# A nanobody against a DUF86 domain-containing protein

A glutamine stood on a helix of the target, a DUF86 domain-containing protein from Rhodospirillales, with methionines nearby and an arginine next door. Over this patch lay the three binding loops, CDR1 to CDR3, of a 126-residue nanobody. Every structure and change in binding described here was predicted by computation, and none was observed in an experiment.

Target sequence: MTRDFVDYLADMLDYAEKARAFVGAMTPGELSADEKTYLATVRAIEIVGEAARHIPPEFRDRFPAIPWRQMVAMRNILAHNYEGADPKIIHRTATANLSDLIALLPEAIAAAKGE

Starting binder sequence: EVQLVESGGGLVQAGDSLRLSCTASGRDFSKQIIAWFRQAPGKEREFVSVIAIFFLITDYADSVRGRFSISADSAKNTVYLQMNSLKPEDTAVYYCAVDNGSSDDFDLSDYDFSHWGQGTQVTVSS

A model of the two together, with the target as the first chain:
């Protein structure tokens, strides 16, 4: 049972890393001007939120520093209005907010595997 | 428990602007998902706008998109709804609500909004 969601945690890490790498050293203005990179970044962020939906609440409670509900809400909003999402917000998410997630997920993944 | 207090409602003319405030107390503001809903007399309560405060990402009902703007001020624990180009159809009691965060089955169309403010009346005359 607990092992079913380990793959979702791994997806969260993988796609958070992809979103950060896609943006790289770009400024928000550069990201806004690069439609392919912008759309790829939005899609990677959506996948993080989609995967977070599958993590059991009792496991989520063990890692309260991870913004589980906020990531799911972000995915919901992006899925309904992704073409209107502010590139500055996407840039900050990929470069700052997801960096915190990337730092936290290895411990969560290890905990899930030990169960 | 989060307490929500709306303010800023009033009587205005069509075409005017009005800004509503929703002050949230008690919980970590940055982890909140706060939405505005409205209810006209005899009608179902309807979604207006939502903000996921941690990411500052926003969405709107189609009927208000381009006219209304939602924002947050974390220093004041307050969410704002800026309403421009108001129409008589915007007449309603406006409520802010916060997502409970306890639902395991998070539907894309249904947040778990279980805490609501008392509402503030907006009346737009022609």
């Amino acid at each position: 049972m607990t092992r079913d969601f380990v793959d979702y945690l791994a997806d969260m890490l993988d796609y958070a890393e992809k979103a950060r790498a896609f943006v790289g050293a770009m400024t928000p203005g550069e990201l806004s001007a690069d439609e392919k990179t912008y759309l790829a970044t939005v899609r990677a962020i959506e996948i993080v939120g989609e995967a977070a939906r599958h993590i059991p609440p009792e496991f989520r409670d063990r890692f309260p520093a991870i913004p589980w509900r906020q990531m799911v809400a972000m995915r919901n909003i992006l899925a309904h209005n992704y073409e209107g999402a502010d590139p500055k917000i996407i840039h900050r998410t990929a470069t700052a907010n997801l960096s915190d997630l990337i730092a936290l997920l290895p411990e969560a993944i290890a905990a899930a595997k030990g169960e | 428990e989060v307490q929500l207090v709306e303010s800023g409602g009033g009587l205005v003319q069509a075409g005017d602007s009005l800004r509503l405030s929703c002050t949230a107390s008690g919980r970590d503001f940055s982890k909140q998902i706060i939405a505005w809903f409205r209810q006209a007399p005899g009608k179902e309560r309807e979604f207006v706008s939502v903000i996921a405060i941690f990411f500052l990402i926003t969405d709107y009902a189609d009927s208000v998109r381009g006219r209304f703007s939602i924002s947050a001020d974390s220093a004041k624990n307050t969410v704002y709804l800026q309403m421009n180009s108001l129409k008589p159809e915007d007449t309603a009691v406006y409520y802010c609500a916060v997502d409970n965060g306890s639902s395991d089955d998070f539907d894309l169309s249904d947040y778990d909004f279980s805490h609501w403010g008392q509402g503030t009346q907006v009346t737009v005359s022609s």

Residues are numbered sequentially along each chain, without an antibody numbering scheme.

In the starting model, the backbone of binder K31, Q32 and F54 hydrogen-bonded to that glutamine, target Q70. In CDR2, binder F55 lay against target Q70, M71, M74, T93 and N97, while binder V50, I57 and D59 gathered around target I77. In CDR3, binder D99 formed a salt bridge with target R69. Each new design was made from the best one so far, called the working design, and compared with it.

## CDR3 and the CDR2 loop

The D107F and L108R variant was predicted to leave the binder about as able to bind the target as before. Binder D107 had only grazed target N76, whereas the phenylalanine lay against R69, V72, A73 and N76. Next to it, the leucine's packing on target R75 and N76 gave way to an arginine that just reached H80. Binder D104 gained contacts, including a salt bridge with target R69, while binder F106 lost its packing on that arginine. Gains and losses in CDR3 may have cancelled, and the starting binder remained the working design.

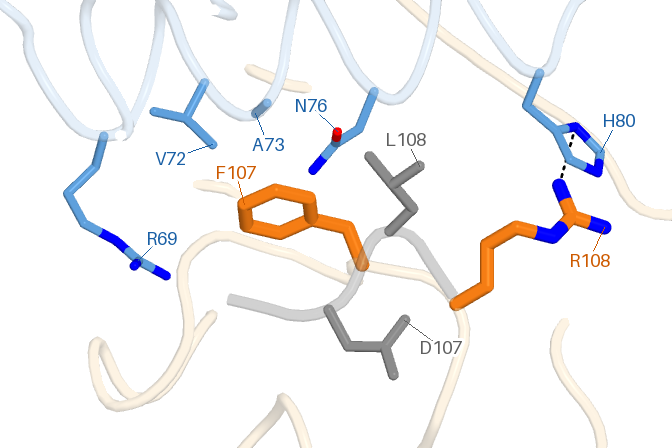
Binder D107F and L108R near target R69, V72, A73, N76 and H80, with the old binder laid onto the new pose, old side chains in gray, new ones in orange and target residues in blue. Each close-up shows one of several predicted models, with close polar atoms joined by dashes; the text counts only contacts that most of the models share.

L56V with D107S, compared with the working design, produced looser predicted binding. Binder L56 had brushed target I89 and R92, and the valine packed on R92. The serine at 107 sat only loosely by target R53 and N76. Elsewhere, binder I57 lost its packing on target L78. That loss may have mattered, but the contacts offered no clear explanation, and neither substitution was kept.

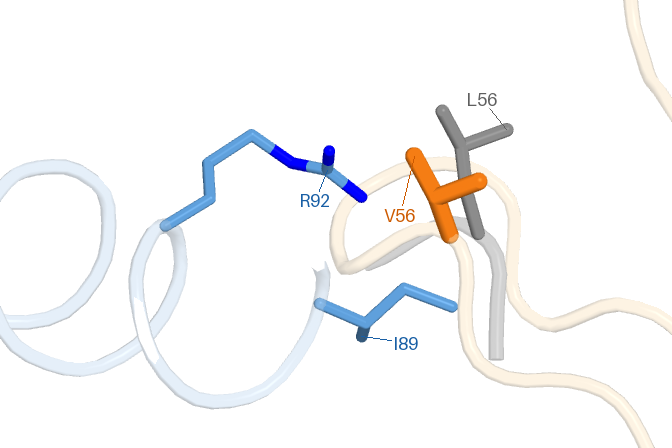
Binder L56V beside target I89 and R92.

F55T and L56I left the nanobody a much weaker binder in the prediction. The variant could not be placed on the target with confidence, so its new contacts were unknown. The phenylalanine it gave up had spanned target Q70, M71, M74, T93 and N97, a surface that a small threonine could hardly cover. Losing the ring was the likelier cause, although the isoleucine, which branches closer to the backbone than leucine, may have contributed. Both were discarded.

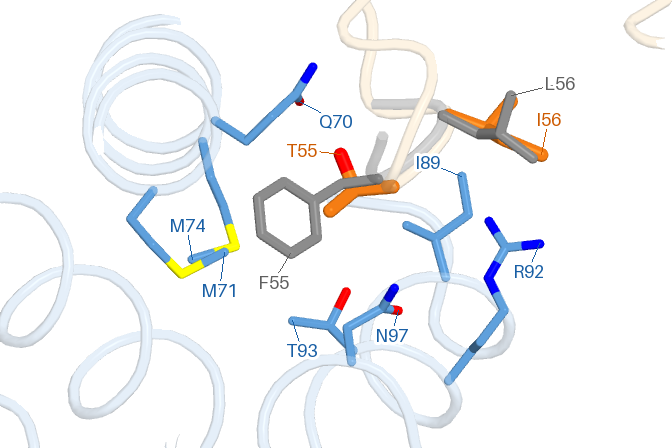
Binder F55T and L56I with target Q70, M71, M74, I89, R92, T93 and N97.

The F54M and D104N variant was predicted to bind the target about as well as the working design. Methionine kept the phenylalanine's packing on target P67 and Q70 and its backbone hydrogen bond to Q70, but no longer lay against N97. A flexible nonpolar chain could apparently do much of the ring's job. Binder residue 104 made only glancing contacts near target P57 and R60 in either form, with the asparagine also brushing R69. The working design did not change.

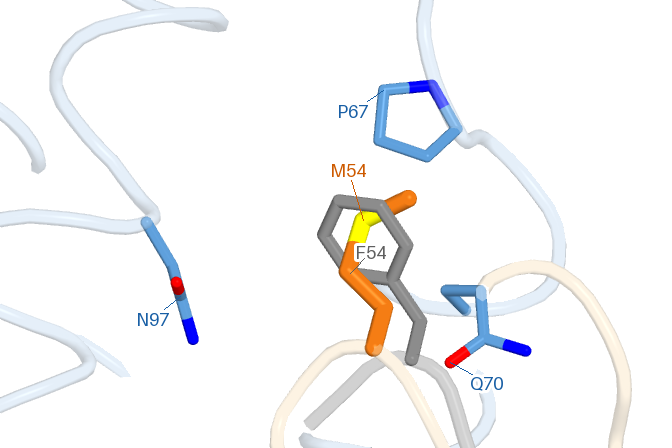
Binder F54M beside target P67, Q70 and N97.

In the L56M and D59N variant, modelled recognition of the target was essentially intact. The methionine packed on target I89. Binder D59 had rested on target I77, whereas the asparagine, whose amide can donate hydrogen bonds, bonded to the backbone of H80 and lay against N81. Binder K31 also gained packing on target Q70, and binder D104 a backbone hydrogen bond to target N76. These new contacts brought no clear advantage, and the pair was not adopted.

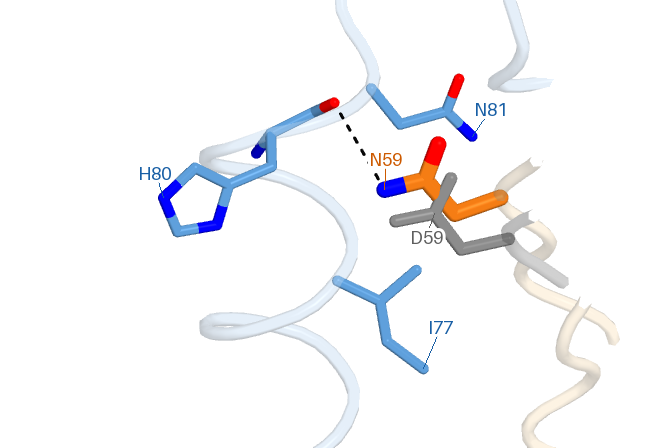
Binder D59N near target I77, H80 and N81.

The L56F and D59K variant was predicted to leave the binder less able to bind the target. The phenylalanine packed on target R92, but the lysine only skimmed I77 and H80, with neither the packing of aspartate nor the hydrogen bond of asparagine. A short polar side chain may have suited position 59 better, though the larger residue at 56 could equally have been responsible. The starting binder stayed in place.

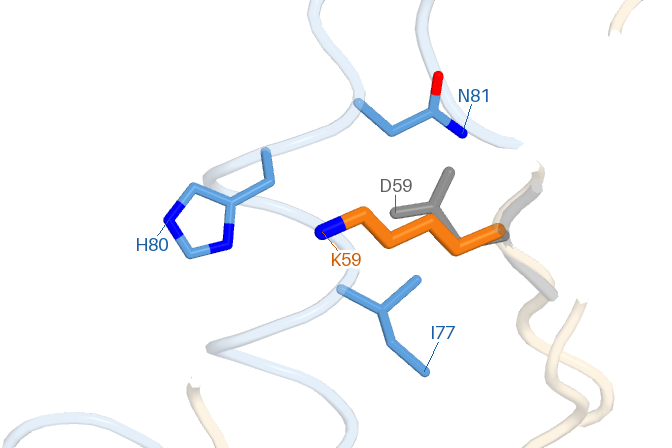
Binder D59K near target I77, H80 and N81.

## CDR1 and the target's proline-bearing loop

K31M with D105T, set against the working design, produced tighter predicted binding. Binder K31 had hydrogen-bonded to the backbone of target P64. Methionine gave up that bond and packed on A65 and P67, while the backbone hydrogen bond to Q70 survived. Alanine and proline offer a nonpolar surface, which plausibly suited an uncharged side chain. Binder residue 105 had no lasting target contact before or after, but an indirect effect of removing its charge could not be excluded. The pair became part of the working design.

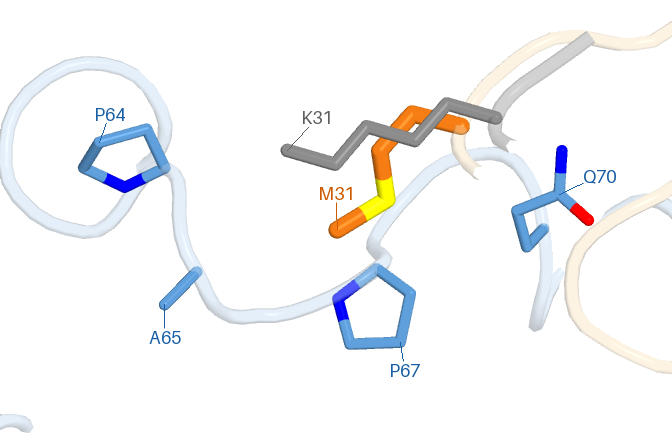
Binder K31M beside target P64, A65, P67 and Q70.

Q32L and L108Y made the nanobody a stronger binder in the prediction. Leucine at 32 retained the hydrogen bond to target Q70, which came from the backbone and did not need a polar side chain. Binder L108 had no stable target contact in the current model, and the tyrosine only grazed target I77. Binder I33, meanwhile, lost its packing on target A73. The contacts did not explain the gain, but both substitutions were carried forward.

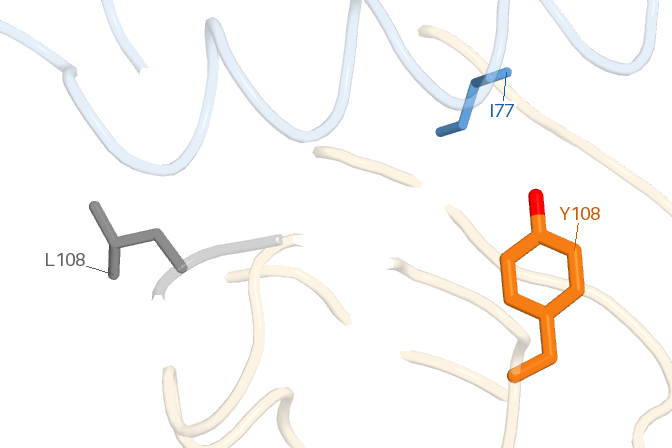
Binder L108Y near target I77, with the old binder laid onto the new pose.

## Around the target's arginines

The F54H, L56Q and D104E variant was predicted to bind the target worse. Histidine still packed on target P67 and Q70 but lost the packing on N97, and one backbone hydrogen bond moved from R92 to N97. Glutamine at 56 loosened the packing that leucine now made on target R92.

In this working design, binder D104 had formed salt bridges with target R60 and R69, packed on V72 and made a backbone hydrogen bond to N76. Glutamate merely brushed R53 and R69, which suggested that the right charge on a longer side chain was not enough. Any of the three substitutions could have contributed, and none was kept.

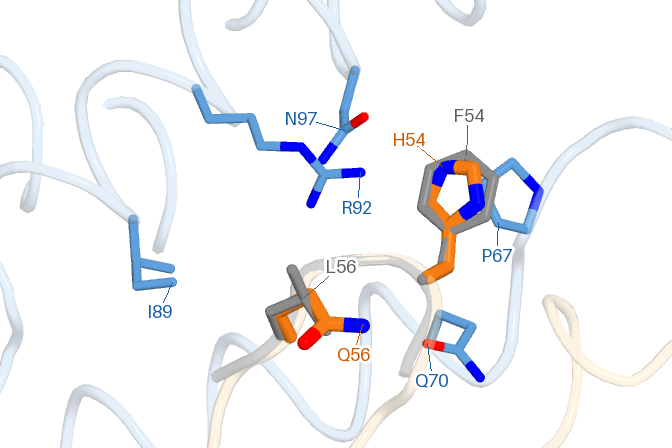
Binder F54H and L56Q with target P67, Q70, I89, R92 and N97.

In the T58I and D104L variant, predicted recognition of the target was much poorer. Binder residue 58 only skimmed target I77 in either form. Leucine at 104 lost the aspartate's salt bridges and its other firm contacts, leaving a faint touch on target R53. Binder F106 also came off target V72. New packing by binder M31, I33 and Y108 did not compensate. A nonpolar side chain among arginines was the most plausible liability, although it was not tested alone. The pair was dropped.

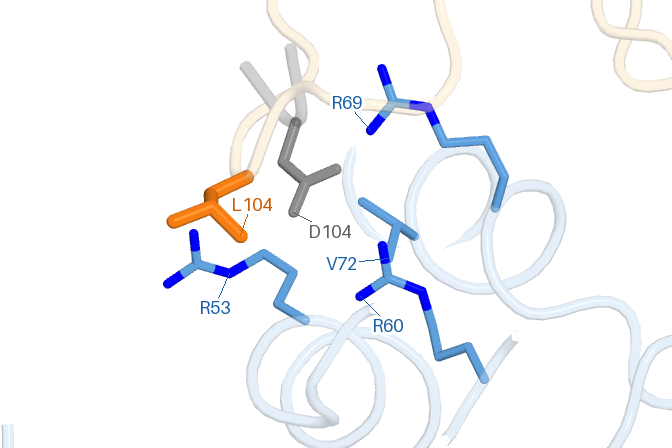
Binder D104L near target R53, R60, R69 and V72.

## The helix carrying target Q70

The L32D and S102W variant was expected to leave the binder far less able to bind the target. Aspartate at 32 lost the backbone hydrogen bond to target Q70 that both glutamine and leucine had supported. Binder I53 and F54 lost their backbone bonds to Q70 too, and binder I33 shifted its packing from target Q70 to A73. Tryptophan at 102, like serine, hardly reached target R69. The new charge or the new bulk may have displaced the loops around Q70, and neither substitution was retained.

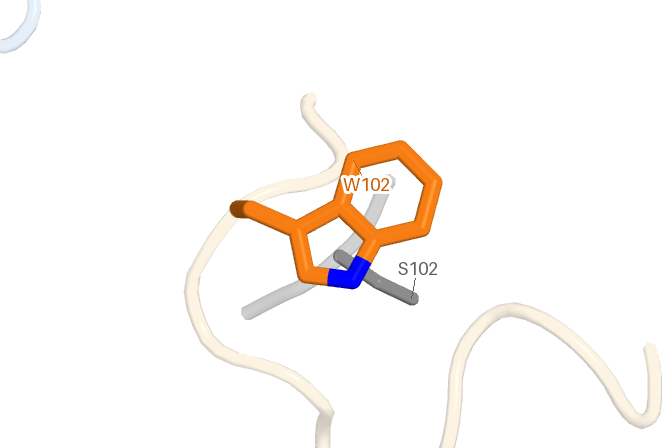
Binder S102W, with no target residue close enough to be drawn.

A52L, F54Y and Y111E together produced tighter predicted binding than the working design. Binder A52 had only brushed target Q70 and A73, whereas leucine reached a nonpolar patch formed by A73, M74 and I77. Tyrosine at 54 preserved the phenylalanine's packing on target P67, Q70 and N97 and its backbone hydrogen bonds to Q70 and R92. Binder residue 111 had no lasting target contact in either form, and binder F106 moved from target V72 to I77. Filling the space beside position 52 was the most visible explanation, though it was not isolated. All three entered the working design.

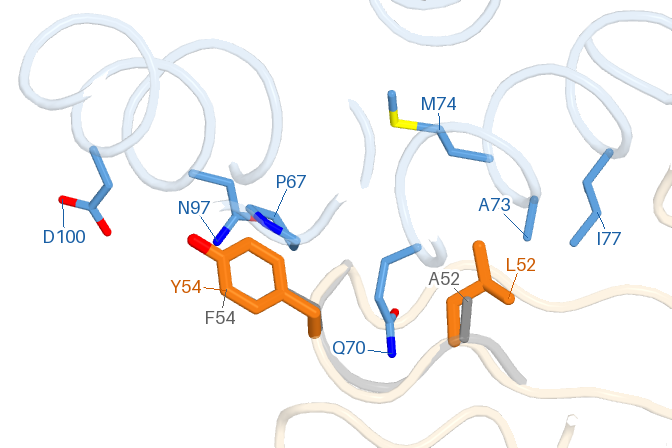
Binder F54Y and A52L with target P67, Q70, A73, M74, I77, N97 and D100.

F55N, L56Q and Y108L left the nanobody a much weaker binder in the model. Asparagine at 55 kept a backbone hydrogen bond to target R92 and added a hydrogen bond to T93, but the ring's broad packing disappeared. Binder Y54 also lost its backbone bonds to target Q70 and R92. Glutamine at 56 again loosened the contact with target R92, and leucine at 108 gave up the light touch on I77. As with threonine earlier, a small polar residue at 55 accompanied a large loss, suggesting that the ring anchored CDR2. The variant was set aside.

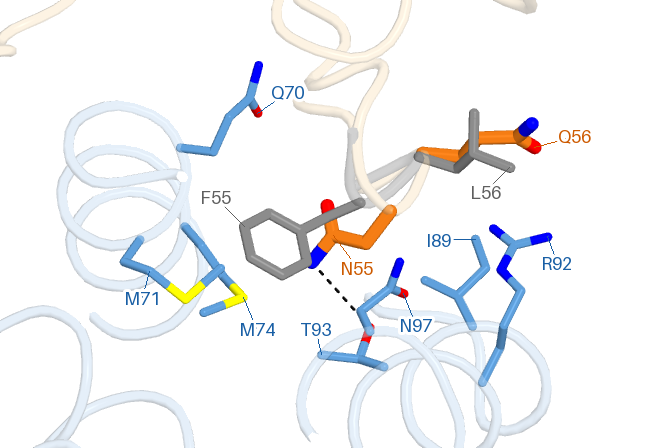
Binder F55N and L56Q with target Q70, M71, M74, I89, R92, T93 and N97.

The Y54W and S103Y variant was predicted to bind the target worse. Tryptophan kept the packing on target P67 and N97 and extended to D100 and L101, but it no longer packed on Q70, and its backbone bonded to N97 in place of R92. Tyrosine at 103 traded the serine's backbone hydrogen bond to target R69 for packing on R60. Binder S30 and S102 gained backbone bonds, while binder F106 moved from target I77 to R69. The larger side chains seemed to shift the fit without improving it, and neither was kept.

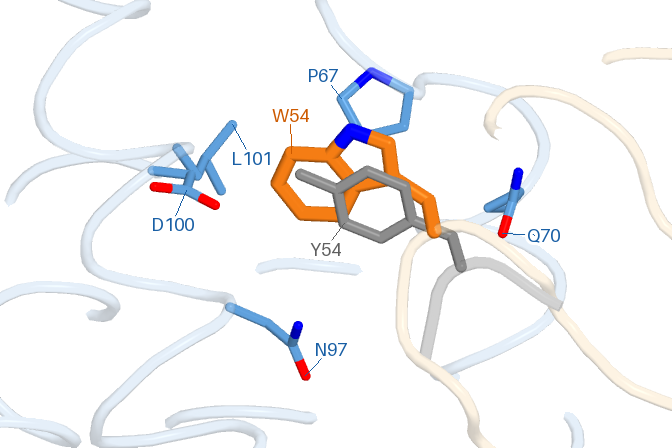
Binder Y54W near target P67, Q70, N97, D100 and L101.

In the D28T, L56G and D104L variant, computed recognition of the target was poorer. Binder residue 28 had no stable target contact either way. Glycine at 56 removed the side chain that packed on target R92, and binder Y54 lost its backbone bond to that arginine. Binder F106 left target N76 and I77 for R69. In this working design, binder D104 only grazed target R53, R60, R69 and V72, as did the leucine, so lost salt bridges could not explain the result. The glycine may instead have loosened CDR2. These substitutions were not adopted.

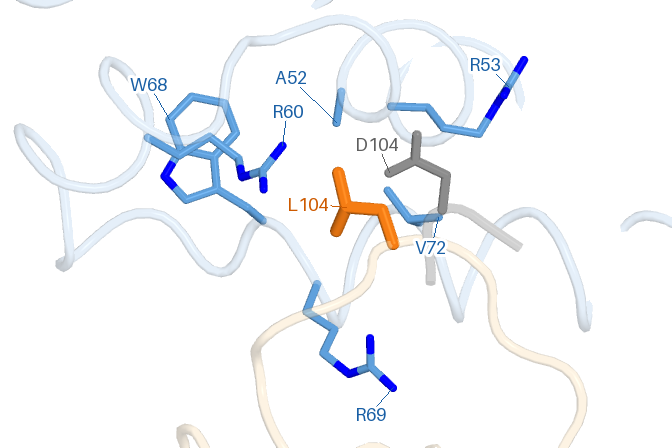
Binder D104L near target A52, R53, R60, W68, R69 and V72.

## The whole interface

The best design overall carried K31M, Q32L, A52L, F54Y, D105T, L108Y and Y111E. It was predicted to bind far better than the starting nanobody, and its interface was modelled with confidence.

Final binder sequence: EVQLVESGGGLVQAGDSLRLSCTASGRDFSMLIIAWFRQAPGKEREFVSVILIYFLITDYADSVRGRFSISADSAKNTVYLQMNSLKPEDTAVYYCAVDNGSSDTFDYSDEDFSHWGQGTQVTVSS

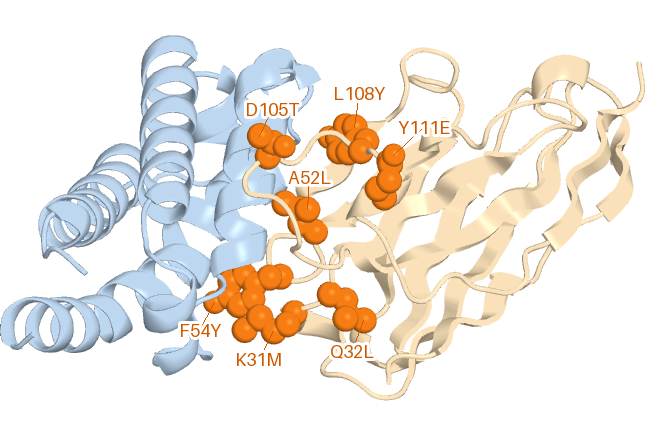
The whole final complex, with the target in pale blue, the binder in pale orange and the side chains that differ from the start as orange spheres.

Because substitutions always came in groups, the preferences of single positions remained inferences. The predictions favored a binder that surrounded target Q70 with backbone hydrogen bonds from positions 31, 32 and 54 and covered the nonpolar surface nearby. That meant phenylalanine at 55 over target M71, M74 and T93, leucine at 52 and isoleucine at 57 against M74 and I77, and methionine at 31 on A65 and P67. Position 54 suited tyrosine or phenylalanine and tolerated methionine, while 56 suited leucine or methionine. In CDR3, the favored design kept binder D99 paired with target R69, the backbone of binder S103 bonded to the same arginine, and binder F106 against target A73, N76 and I77.

The predictions weighed most heavily against designs with a small polar residue at 55, aspartate at 32 combined with tryptophan at 102, or leucine at 104 combined with isoleucine at 58. Histidine or tryptophan at 54, lysine at 59, and glutamate or leucine at 104 appeared only in designs predicted to bind less well. Extra contacts were no guarantee of a gain, and the favored designs were those that added nonpolar packing while preserving the backbone bonds to target Q70.